# Designing an antibody Fv against Malassezia proteasome assembly chaperone 4

The target is proteasome assembly chaperone 4 from Malassezia: MHSRAFVVRVPHAACPVMGVQVVVMQDTLLVWCGAVPSDIEDEAHDGAYAGALSRDWSVAMHVPSSTTMTTSLYRAAYHDDVSRRMSERLATKLGLRQLYLSLDLPDVLVPRGAAALAPEDARALQALERGLREGLQRASEASS

The starting Fv, with its heavy chain (HC) and light chain (LC) each numbered sequentially, is: VH: QVQLVQSGAEVKKPGSSVKVSCKASGGYIDDFGVSWVRQAPGQGLEWMGGIDLMDDTINYAQKFQGRVTITADESSAYMELSSLRSEDTAVYYCATTHKYWDPFVADYWGQGTLVTVSS VL: DIQMTQSPSTLSASVGDRVTITCRASQNINDNLAWYQQKPGKAPNLLIYKASNLFTGVPSRFSGSGSGTEFTLTISSLQPDDLATYYCQQYYKGTTFGQGTKVEVK

The predicted pose of the binder on its target:
């Protein structure tokens, strides 16, 4: 069991640098993702997330011979269920038995009620998910 | 920016099949949905089917059910149309749809693939 | 299936004219309508989504309006570059395109 940290930089004017902290265990990741404080964005390289409680938590559990199951652990009243579907896709793509995903997304990237994201905001959220996938892959592979 | 590059034009005989490929550059196909739209000469746009990434299903327009097969790998999407007829002569487009936005609205389009069906 | 009917089928207008294209749905689709531009020999390009939202990079002379069953695409001042066929698309239930409106520039 070890921890890793990294950042994801999304090419979108309204999206801050996103910090990621991960605890790596056998076939399981515990992941927190939130905005890096604006006063250190240019210096951020290690995903210095200070551990504010996430607004959107889910767990995905993947059994190799069956479908992935997901459950929301916590969601603020005004958020759509972004972490649940994202954790399902990430756990499947990374071949994880379990993924705990805590997202503290900037408001521009959170779908609210019936309103869909604008296309450029939706692309930013897709880019964030891809950056997470790549960073989590590297964090998992770096374990000896 | 995502660019979609499609396979080249094809000439086919009636009754055969065609498989059109659509390769993403600057991204991965499985990070977004793909729609297939065709356009017969001088005609409008016709949706054929697509991958819905919100529930990981493949949907086909009723008109093409049983003749069209849509598949994808990490970098490419494929559309195969079987039992070709002369009225299947058209330009076939692939287009991206959003994972986190309306799954049928297409923002990036391939250059199109002309399929000509003649005896 | 939800039928989408565009009018007119063809129009011809001069540079600087205000051009209006209409799209009618066979049932209520709320605001789930997109507009596309297809220039001769090219793939379609997205112009408008959710009936009235301008897609990134589209000139501000394009605008969309409507909800329910009746929608319009407006070009406030027609330019030579606007020679194209315009399509509406519903995505309320499944998806279907209108038959297209060809815009010719005099």
């Amino acid at each position: 069991m070890h921890s890793r940290a990294f950042v994801v930089r999304v090419p979108h004017a309204a999206c801050p640098v996103m910090g990621v902290q991960v605890v790596v265990m056998q076939d399981t990741l515990l992941v927190w993702c939130g905005a890096v404080p604006s006063d250190i964005e240019d210096e951020a390289h290690d995903g210095a997330y200070a551990g504010a409680l996430s607004r959107d938590w889910s767990v995905a559990m993947h059994v190799p011979s069956s479908t992935t199951m997901t459950t929301s652990l916590y969601r603020a009243a005004y958020h759509d269920d972004v972490s649940r579907r994202m954790s399902e896709r990430l756990a499947t793509k990374l071949g994880l038995r379990q993924l705990y995903l805590s997202l503290d997304l900037p408001d521009v990237l959170v779908p609210r009620g019936a309103a869909a994201l604008a296309p450029e905001d939706a692309r930013a959220l897709q880019a964030l998910e891809r950056g997470l996938r790549e960073g989590l892959q590297r964090a998992s592979e770096a374990s000896s | 920016q995502v660019q979609l590059v499609q396979s080249g034009a094809e000439v086919k005989k009636p009754g055969s099949s065609v498989k059109v490929s659509c390769k993403a550059s600057g991204g991965y196909i499985d990070d977004f949905g793909v729609s297939w739209v065709r356009q017969a000469p001088g005609q409008g746009l016709e949706w054929m089917g697509g991958i819905d990434l919100m529930d990981d299903t493949i949907n086909y327009a009723q008109k093409f059910q049983g003749r069209v097969t849509i598949t994808a790998d990490e970098s490419s999407a494929y559309m195969e149309l079987s039992s070709l007829r002369s009225e299947d002569t058209a330009v076939y487009y692939c287009a991206t749809t959003h994972k986190y936005w309306d799954p049928f609205v297409a923002d990036y389009w391939g250059q199109g693939t002309l399929v000509t069906v003649s005896s | 299936d939800i039928q989408m009917t565009q009018s007119p089928s063809t129009l011809s207008a001069s540079v600087g004219d205000r051009v209006t294209i209409t799209c009618r749905a066979s049932q209520n689709i709320n605001d789930n309508l997109a507009w596309y531009q297809q220039k001769p020999g090219k793939a379609p390009n997205l112009l408008i989504y959710k009936a009235s939202n301008l897609f990134t990079g589209v000139p501000s002379r394009f605008s969309g309006s409507g909800s329910g069953t009746e929608f319009t695409l407006t070009i406030s001042s027609l330019q030579p570059d606007d020679l194209a066929t315009y399509y509406c698309q519903q995505y309320y239930k499944g998806t279907t395109f209108g038959q297209g409106t060809k815009v010719e520039v005099k």

None of these binders has been made or tested, and every structure and binding outcome described is a computed prediction.

Trial 1. What does LC Y49P, a tyrosine-to-proline edit in the framework, do to binding? Result: the predicted effect is negative. Neither the starting design nor the variant can be placed reliably on the target, so contacts cannot explain the difference. The starting design remains the parent sequence, the best so far and the base for further edits.

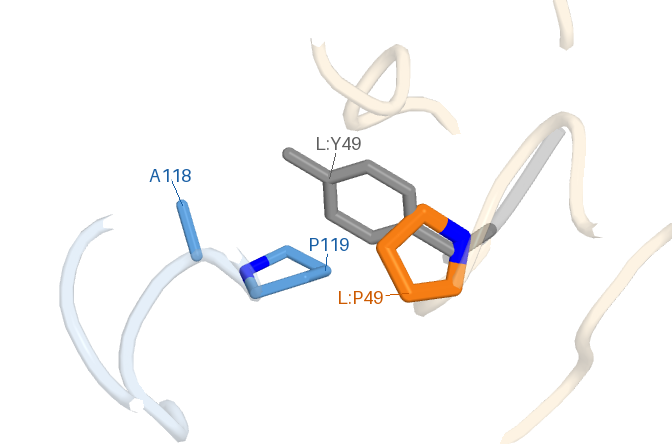
LC Y49P is shown near target Ala118 and Pro119, with the old side chain gray, the new one orange and target residues blue. Here and below, any dashes link polar atoms that lie close in one sampled model; the text follows the consensus of the predictions, so the two can differ.

Trial 2. How does HC Y100Q fare, putting glutamine in place of a CDR-H3 tyrosine? Result: it comes out behind in the prediction and is dropped. Glutamine can still form hydrogen bonds but has no aromatic face for packing. Whether that matters here is unclear, since the binding geometry is uncertain both before and after.

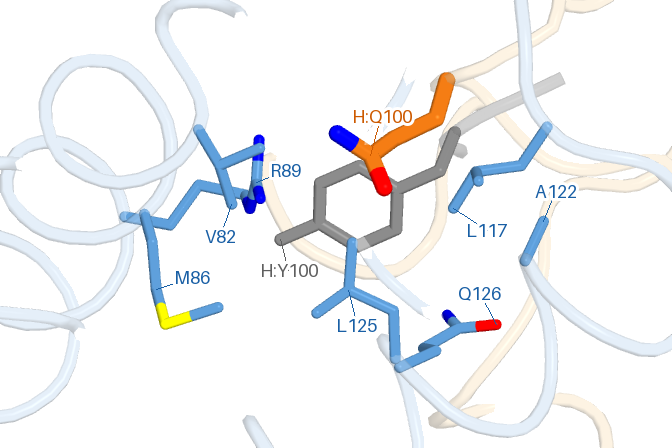
HC Y100Q is shown with target residues including Arg89, Ala122, Leu125 and Gln126.

Trial 3. What happens when LC F55Y adds a hydroxyl to a ring in CDR-L2? Result: the edit is expected to help, and it enters the parent sequence. The model now settles on a binding arrangement, in which LC Tyr55 rests against target Pro119. Aromatic rings pack well on proline, but phenylalanine has a ring too, so the gain presumably comes from the hydroxyl.

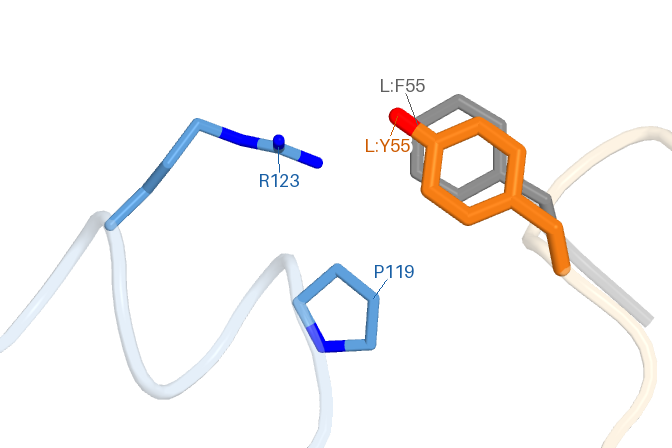
LC F55Y is shown beside target Pro119 and Arg123.

Trial 4. Does HC Y28K/D107Y, which edits CDR-H1 and CDR-H3 together, help or hurt? Result: it is expected to hurt, and the parent sequence stands. In the parent, HC Tyr28 lies against target Arg130 and HC Asp107 forms a salt bridge with target Arg123, whereas the variant has no dependable placement. Adding a positive charge and removing a negative one probably suits these arginines poorly, though this trial cannot separate the two edits.

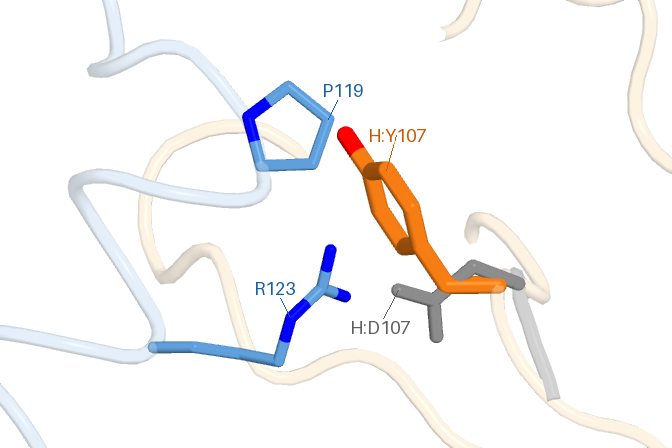
HC D107Y is shown near target Pro119 and Arg123, with the variant laid onto the parent's pose.

Trial 5. What about HC Y28K/D55E, which pairs the same lysine with a longer acid in CDR-H2? Result: the predicted effect is negative, so neither edit is kept. HC Lys28 trades the tyrosine's packing on target Arg130 for a salt bridge with target Glu134. HC Glu55 forms a salt bridge with target Arg89, where the aspartate only grazes Arg85 and Arg89. However, HC Asp30 loses its salt bridge with target Arg130. The contacts around that arginine may be worth more than the new charge pairs.

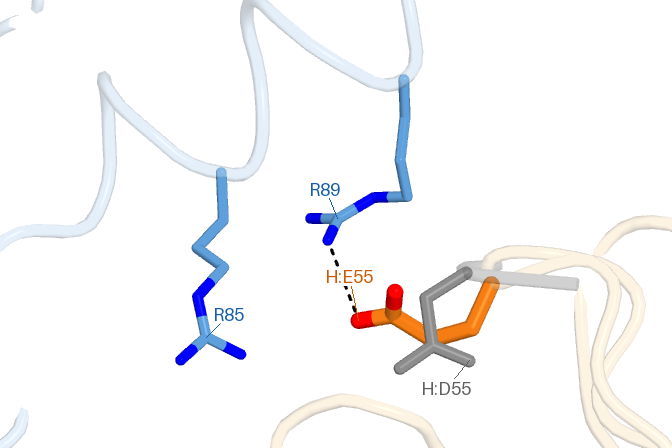
HC D55E is shown with target Arg85 and Arg89.

Trial 6. How does the design respond to HC Y28I/D107R, with isoleucine in CDR-H1 and arginine in CDR-H3? Result: it comes out far behind in the prediction and is discarded. The edits remove the ring that packs on target Arg130 and the acid that pairs with target Arg123, and no clear binding mode remains. Repulsion between HC Arg107 and target Arg123 is a plausible contributor, but the isoleucine may share the blame.

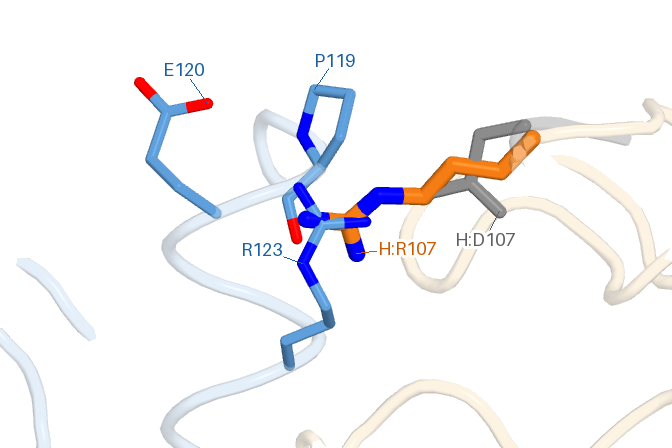
HC D107R is shown near target Pro119, Glu120 and Arg123, with the variant laid onto the parent's pose.

Trial 7. What follows from HC W101Y, an exchange of aromatic residues in CDR-H3? Result: the edit is expected to hurt, and tryptophan stays. HC Trp101 packs against target Pro119 and Ala122, while the tyrosine variant cannot be positioned with confidence. The larger indole probably covers this nonpolar patch better than a single ring can.

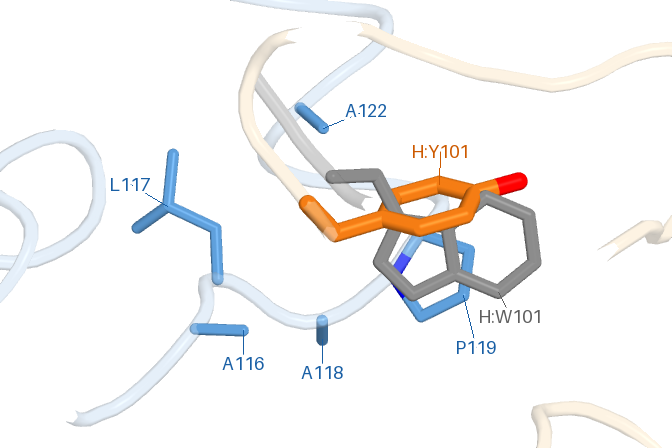
HC W101Y is shown with target Ala116, Leu117, Ala118, Pro119 and Ala122.

Trial 8. Where does HC F32R/Y108A land, replacing aromatic residues in CDR-H1 and CDR-H3? Result: the predicted effect is strongly negative, and the parent sequence is unchanged. HC Phe32 only brushes target Gln126, while HC Tyr108 packs against target Arg123. After the edits, the model finds no convincing complex. Lost packing, weaker support for the loops or added positive charge near a basic surface could each contribute.

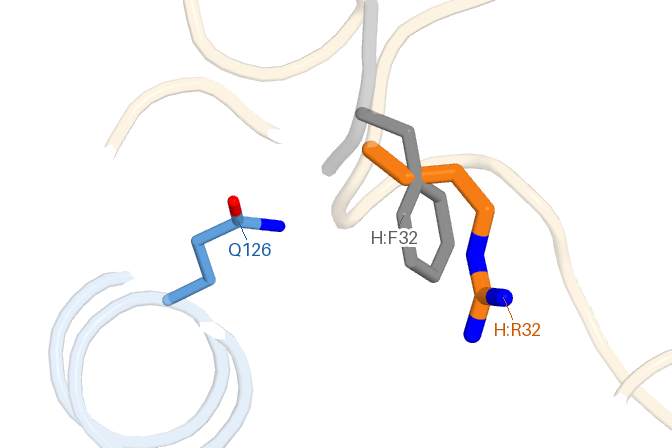
HC F32R is shown beside target Gln126.

Trial 9. What is the effect of HC D31G, which puts glycine into CDR-H1? Result: the variant comes out behind in the prediction and is set aside. HC Asp31 packs against target Arg130, forms a salt bridge with it, and makes a backbone hydrogen bond to target Gln126. Glycine offers no side chain to the arginine and may loosen the loop, which could explain why the placement becomes uncertain.

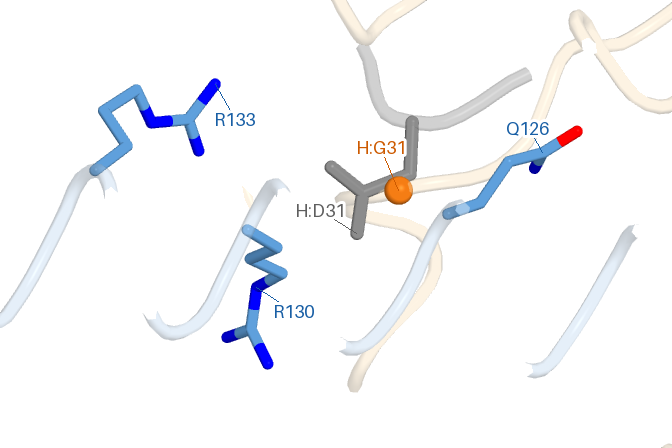
HC D31G is shown with target Gln126, Arg130 and Arg133.

Trial 10. How does LC Y55A, with a small side chain in CDR-L2, compare with the parent sequence? Result: it is expected to hurt, so LC Tyr55 is retained. The ring that rests on target Pro119 is gone, and so is a well-defined binding arrangement. With both alanine and phenylalanine trailing tyrosine, this position seems to favor a ring that carries a hydroxyl.

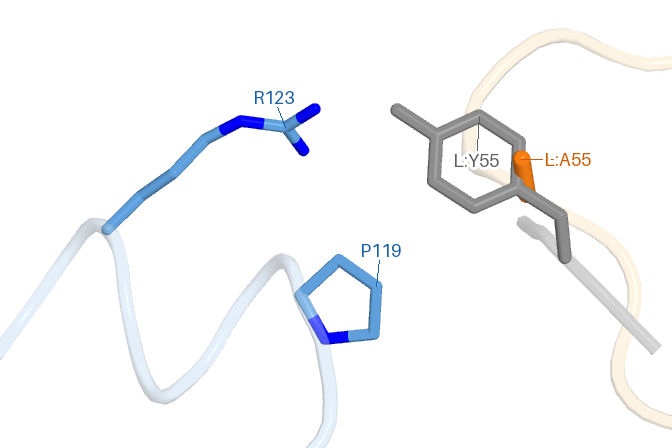
LC Y55A is shown near target Pro119 and Arg123.

Trial 11. Does HC D31E, which lengthens a CDR-H1 acid by one carbon, help or hurt? Result: the predicted effect is negative, and aspartate stays. The parent's contacts with target Gln126 and Arg130 give way to a complex too uncertain to interpret. Since glutamate keeps the charge and still falls behind, as glycine does, the site probably depends on aspartate's length as well as its charge.

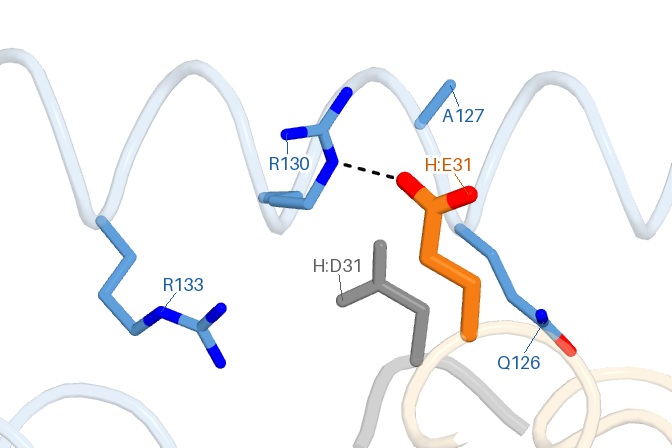
HC D31E is shown with target Gln126, Ala127, Arg130 and Arg133.

Trial 12. What does HC K99V/D102E do, with both edits in CDR-H3? Result: it comes out ahead in the prediction, and both edits join the parent sequence. HC Lys99 makes only glancing contact with target Arg89 and Gln126, whereas HC Val99 packs against that arginine. HC residue 102 skims target Ala116 with either acid. Elsewhere, HC Met54 gains packing on target Glu129, and HC Asp56 gains a salt bridge with target Lys93. Replacing a positive charge beside an arginine with a compact nonpolar group is a plausible reason for the gain, although neither edit is tried alone.

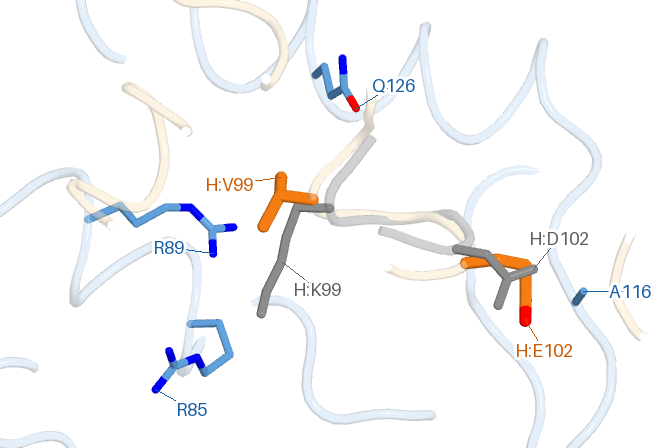
HC K99V/D102E is shown with target Arg85, Arg89, Ala116 and Gln126.

Trial 13. What happens when HC Y100V places valine at the next position in CDR-H3? Result: the edit is expected to hurt badly and is not kept. In the parent, HC Tyr100 hydrogen-bonds to target Arg89 and Glu129 while packing against target Ala122, Leu125 and Gln126. Valine lacks both the hydroxyl and the reach, and the variant has no reliable fit. Together with the glutamine in trial 2, this suggests that neither a polar nor a small nonpolar side chain can replace tyrosine's combined roles.

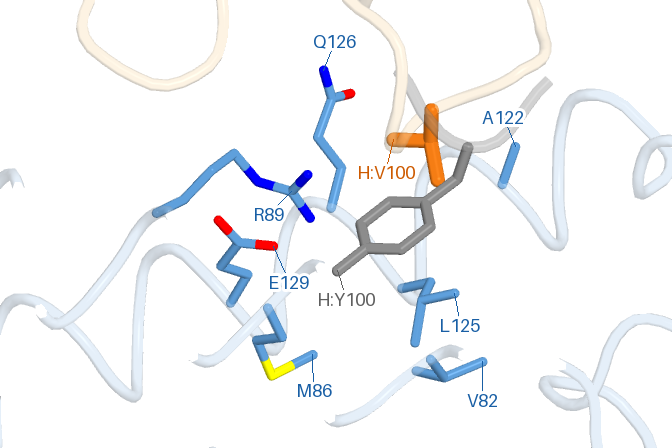
HC Y100V is shown with target residues including Arg89, Ala122, Leu125, Gln126 and Glu129.

Trial 14. How does HC Y100N/Y108R fare, exchanging two CDR-H3 tyrosines for asparagine and arginine? Result: it falls far behind in the prediction, leaving the parent sequence as it is. The model cannot settle on a binding mode. Asparagine is probably too short to reproduce the hydrogen bonds and packing of HC Tyr100, and HC Arg108 brings a like charge to where a ring packs on target Arg123. The share due to each edit is unknown.

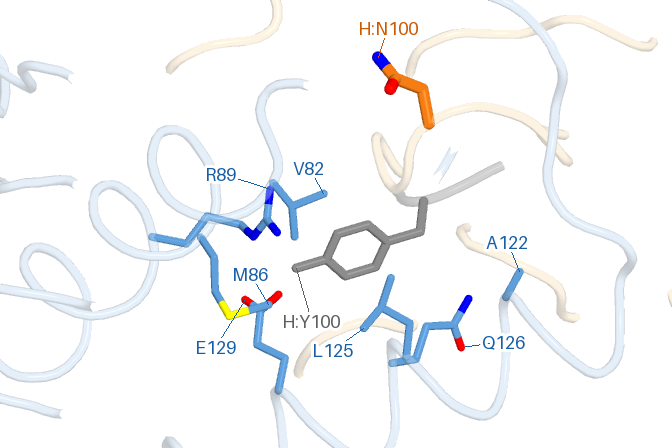
HC Y100N is shown with target residues including Arg89, Ala122, Leu125, Gln126 and Glu129.

Trial 15. What comes of HC L53P, which introduces proline into CDR-H2? Result: the predicted effect is positive, and the edit is carried forward. HC Leu53 makes a backbone hydrogen bond to target Lys93, while HC Pro53 merely grazes target Arg89, so its own contacts do not explain the gain. Elsewhere, HC Asp30 picks up a backbone hydrogen bond to target Lys93, and HC Glu74 in the framework gains a salt bridge with target Arg130. HC Asp31 swaps its backbone hydrogen bond to target Gln126 for packing, and HC Met54 loses its packing on target Gln126 and Glu129. Proline may act indirectly, reshaping the loop so that neighboring residues sit more favorably overall.

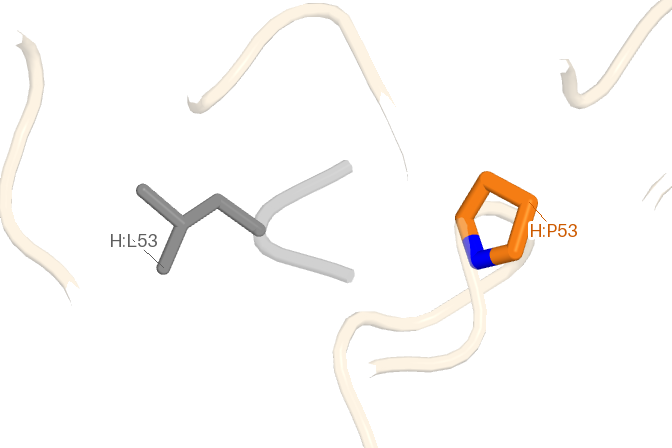
HC L53P is shown with the earlier binder laid onto the variant's pose and no target residue close enough to draw.

Trial 16. What does HC D107Y, in CDR-H3, do on its own? Result: the predicted effect is strongly negative, and aspartate is retained. The salt bridge with target Arg123 is replaced by a marginal touch from HC Tyr107. LC Tyr55 also loses the hydrogen bond it makes to that arginine in the current parent, and new packing of HC His98 on target Ala122 does not compensate. This single edit supports the inference from trials 4 and 6 that an acid belongs here.

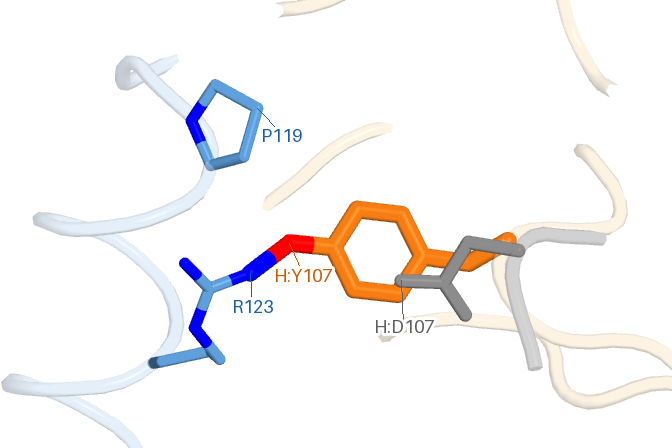
HC D107Y is shown beside target Pro119 and Arg123.

Trial 17. Does HC D31Y/D55Y, which puts tyrosines into CDR-H1 and CDR-H2, help or hurt? Result: it is expected to hurt greatly, and neither edit is kept. HC Tyr31 packs on target Ala127 and Arg130 but forfeits the aspartate's salt bridge. HC Tyr55 packs on target Arg89, Lys93 and Glu129 and hydrogen-bonds to the last, where aspartate scarcely reaches target Glu88. The binder shifts, bringing HC Asp30, Phe32 and Met54 against target Arg130, Arg123 and Gln126, respectively. Meanwhile, HC Asp30 loses its backbone hydrogen bond to target Lys93 and its salt bridge with target Arg133, and HC Trp101 comes off target Ala122. The added packing apparently cannot repay these losses.

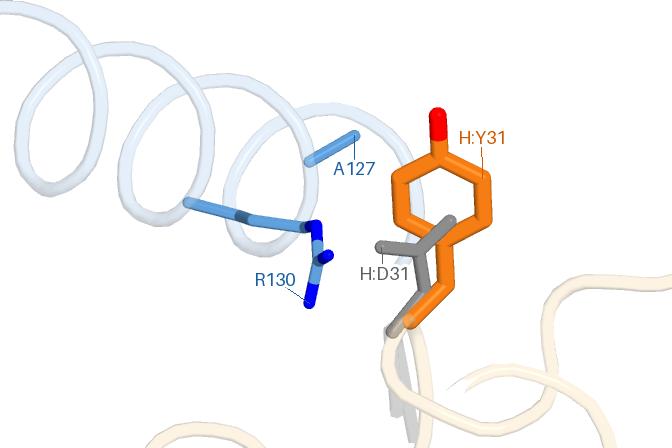
HC D31Y is shown near target Ala127 and Arg130, with the earlier binder laid onto the variant's pose.

The best design overall comes from trial 15 and carries LC F55Y and HC L53P/K99V/D102E. It comes out far ahead of the start in the prediction, with moderate confidence in its modelled interface.

Its sequence is: VH: QVQLVQSGAEVKKPGSSVKVSCKASGGYIDDFGVSWVRQAPGQGLEWMGGIDPMDDTINYAQKFQGRVTITADESSAYMELSSLRSEDTAVYYCATTHVYWEPFVADYWGQGTLVTVSS VL: DIQMTQSPSTLSASVGDRVTITCRASQNINDNLAWYQQKPGKAPNLLIYKASNLYTGVPSRFSGSGSGTEFTLTISSLQPDDLATYYCQQYYKGTTFGQGTKVEVK

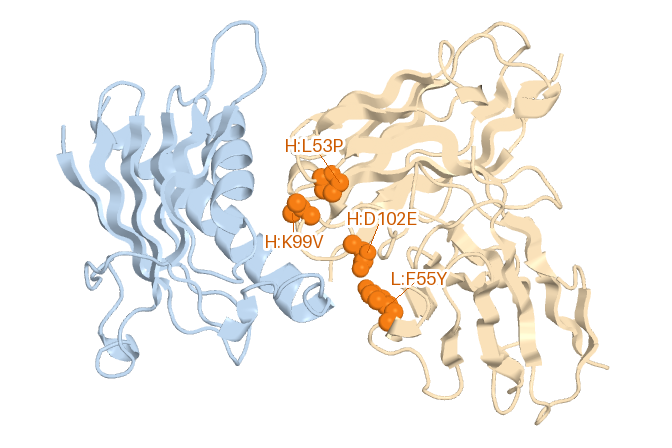
The final complex is shown with the target pale blue, the binder pale orange and the side chains that differ from the start as orange spheres.

Against this largely helical, arginine-rich site, the predictions favor well-placed acids alongside aromatic rings. HC Asp30, Asp31 and Glu74 pair with target Arg130, and HC Asp30 also reaches target Arg133. HC Asp56 pairs with target Lys93, and HC Asp107 with target Arg123. Single edits support aspartate at HC positions 31 and 107, while the case for the other acids rests on modelled contacts.

Among the rings, the predictions favor HC Tyr100, which links target Arg89 and Glu129 while packing on a helix, and HC Trp101, which covers target Pro119 and Ala122. They also favor LC Tyr55, which packs on target Pro119 and hydrogen-bonds to target Arg123. HC Tyr28 and Tyr108 lie against target Arg130 and Arg123, respectively, and look worth keeping, though both are changed only in paired edits. Nonpolar HC Met54 and Val99 meet target Arg85 and Arg89, with the valine's benefit seen only alongside HC Glu102, and proline is preferred to leucine at HC position 53.

The predictions argue against adding positive charge near the target's arginines, shrinking the interface rings, or removing the aspartate at HC position 31 or 107, even for glutamate at the former. They also disfavor new contacts that come at the cost of the salt bridges to target Arg123 and Arg130.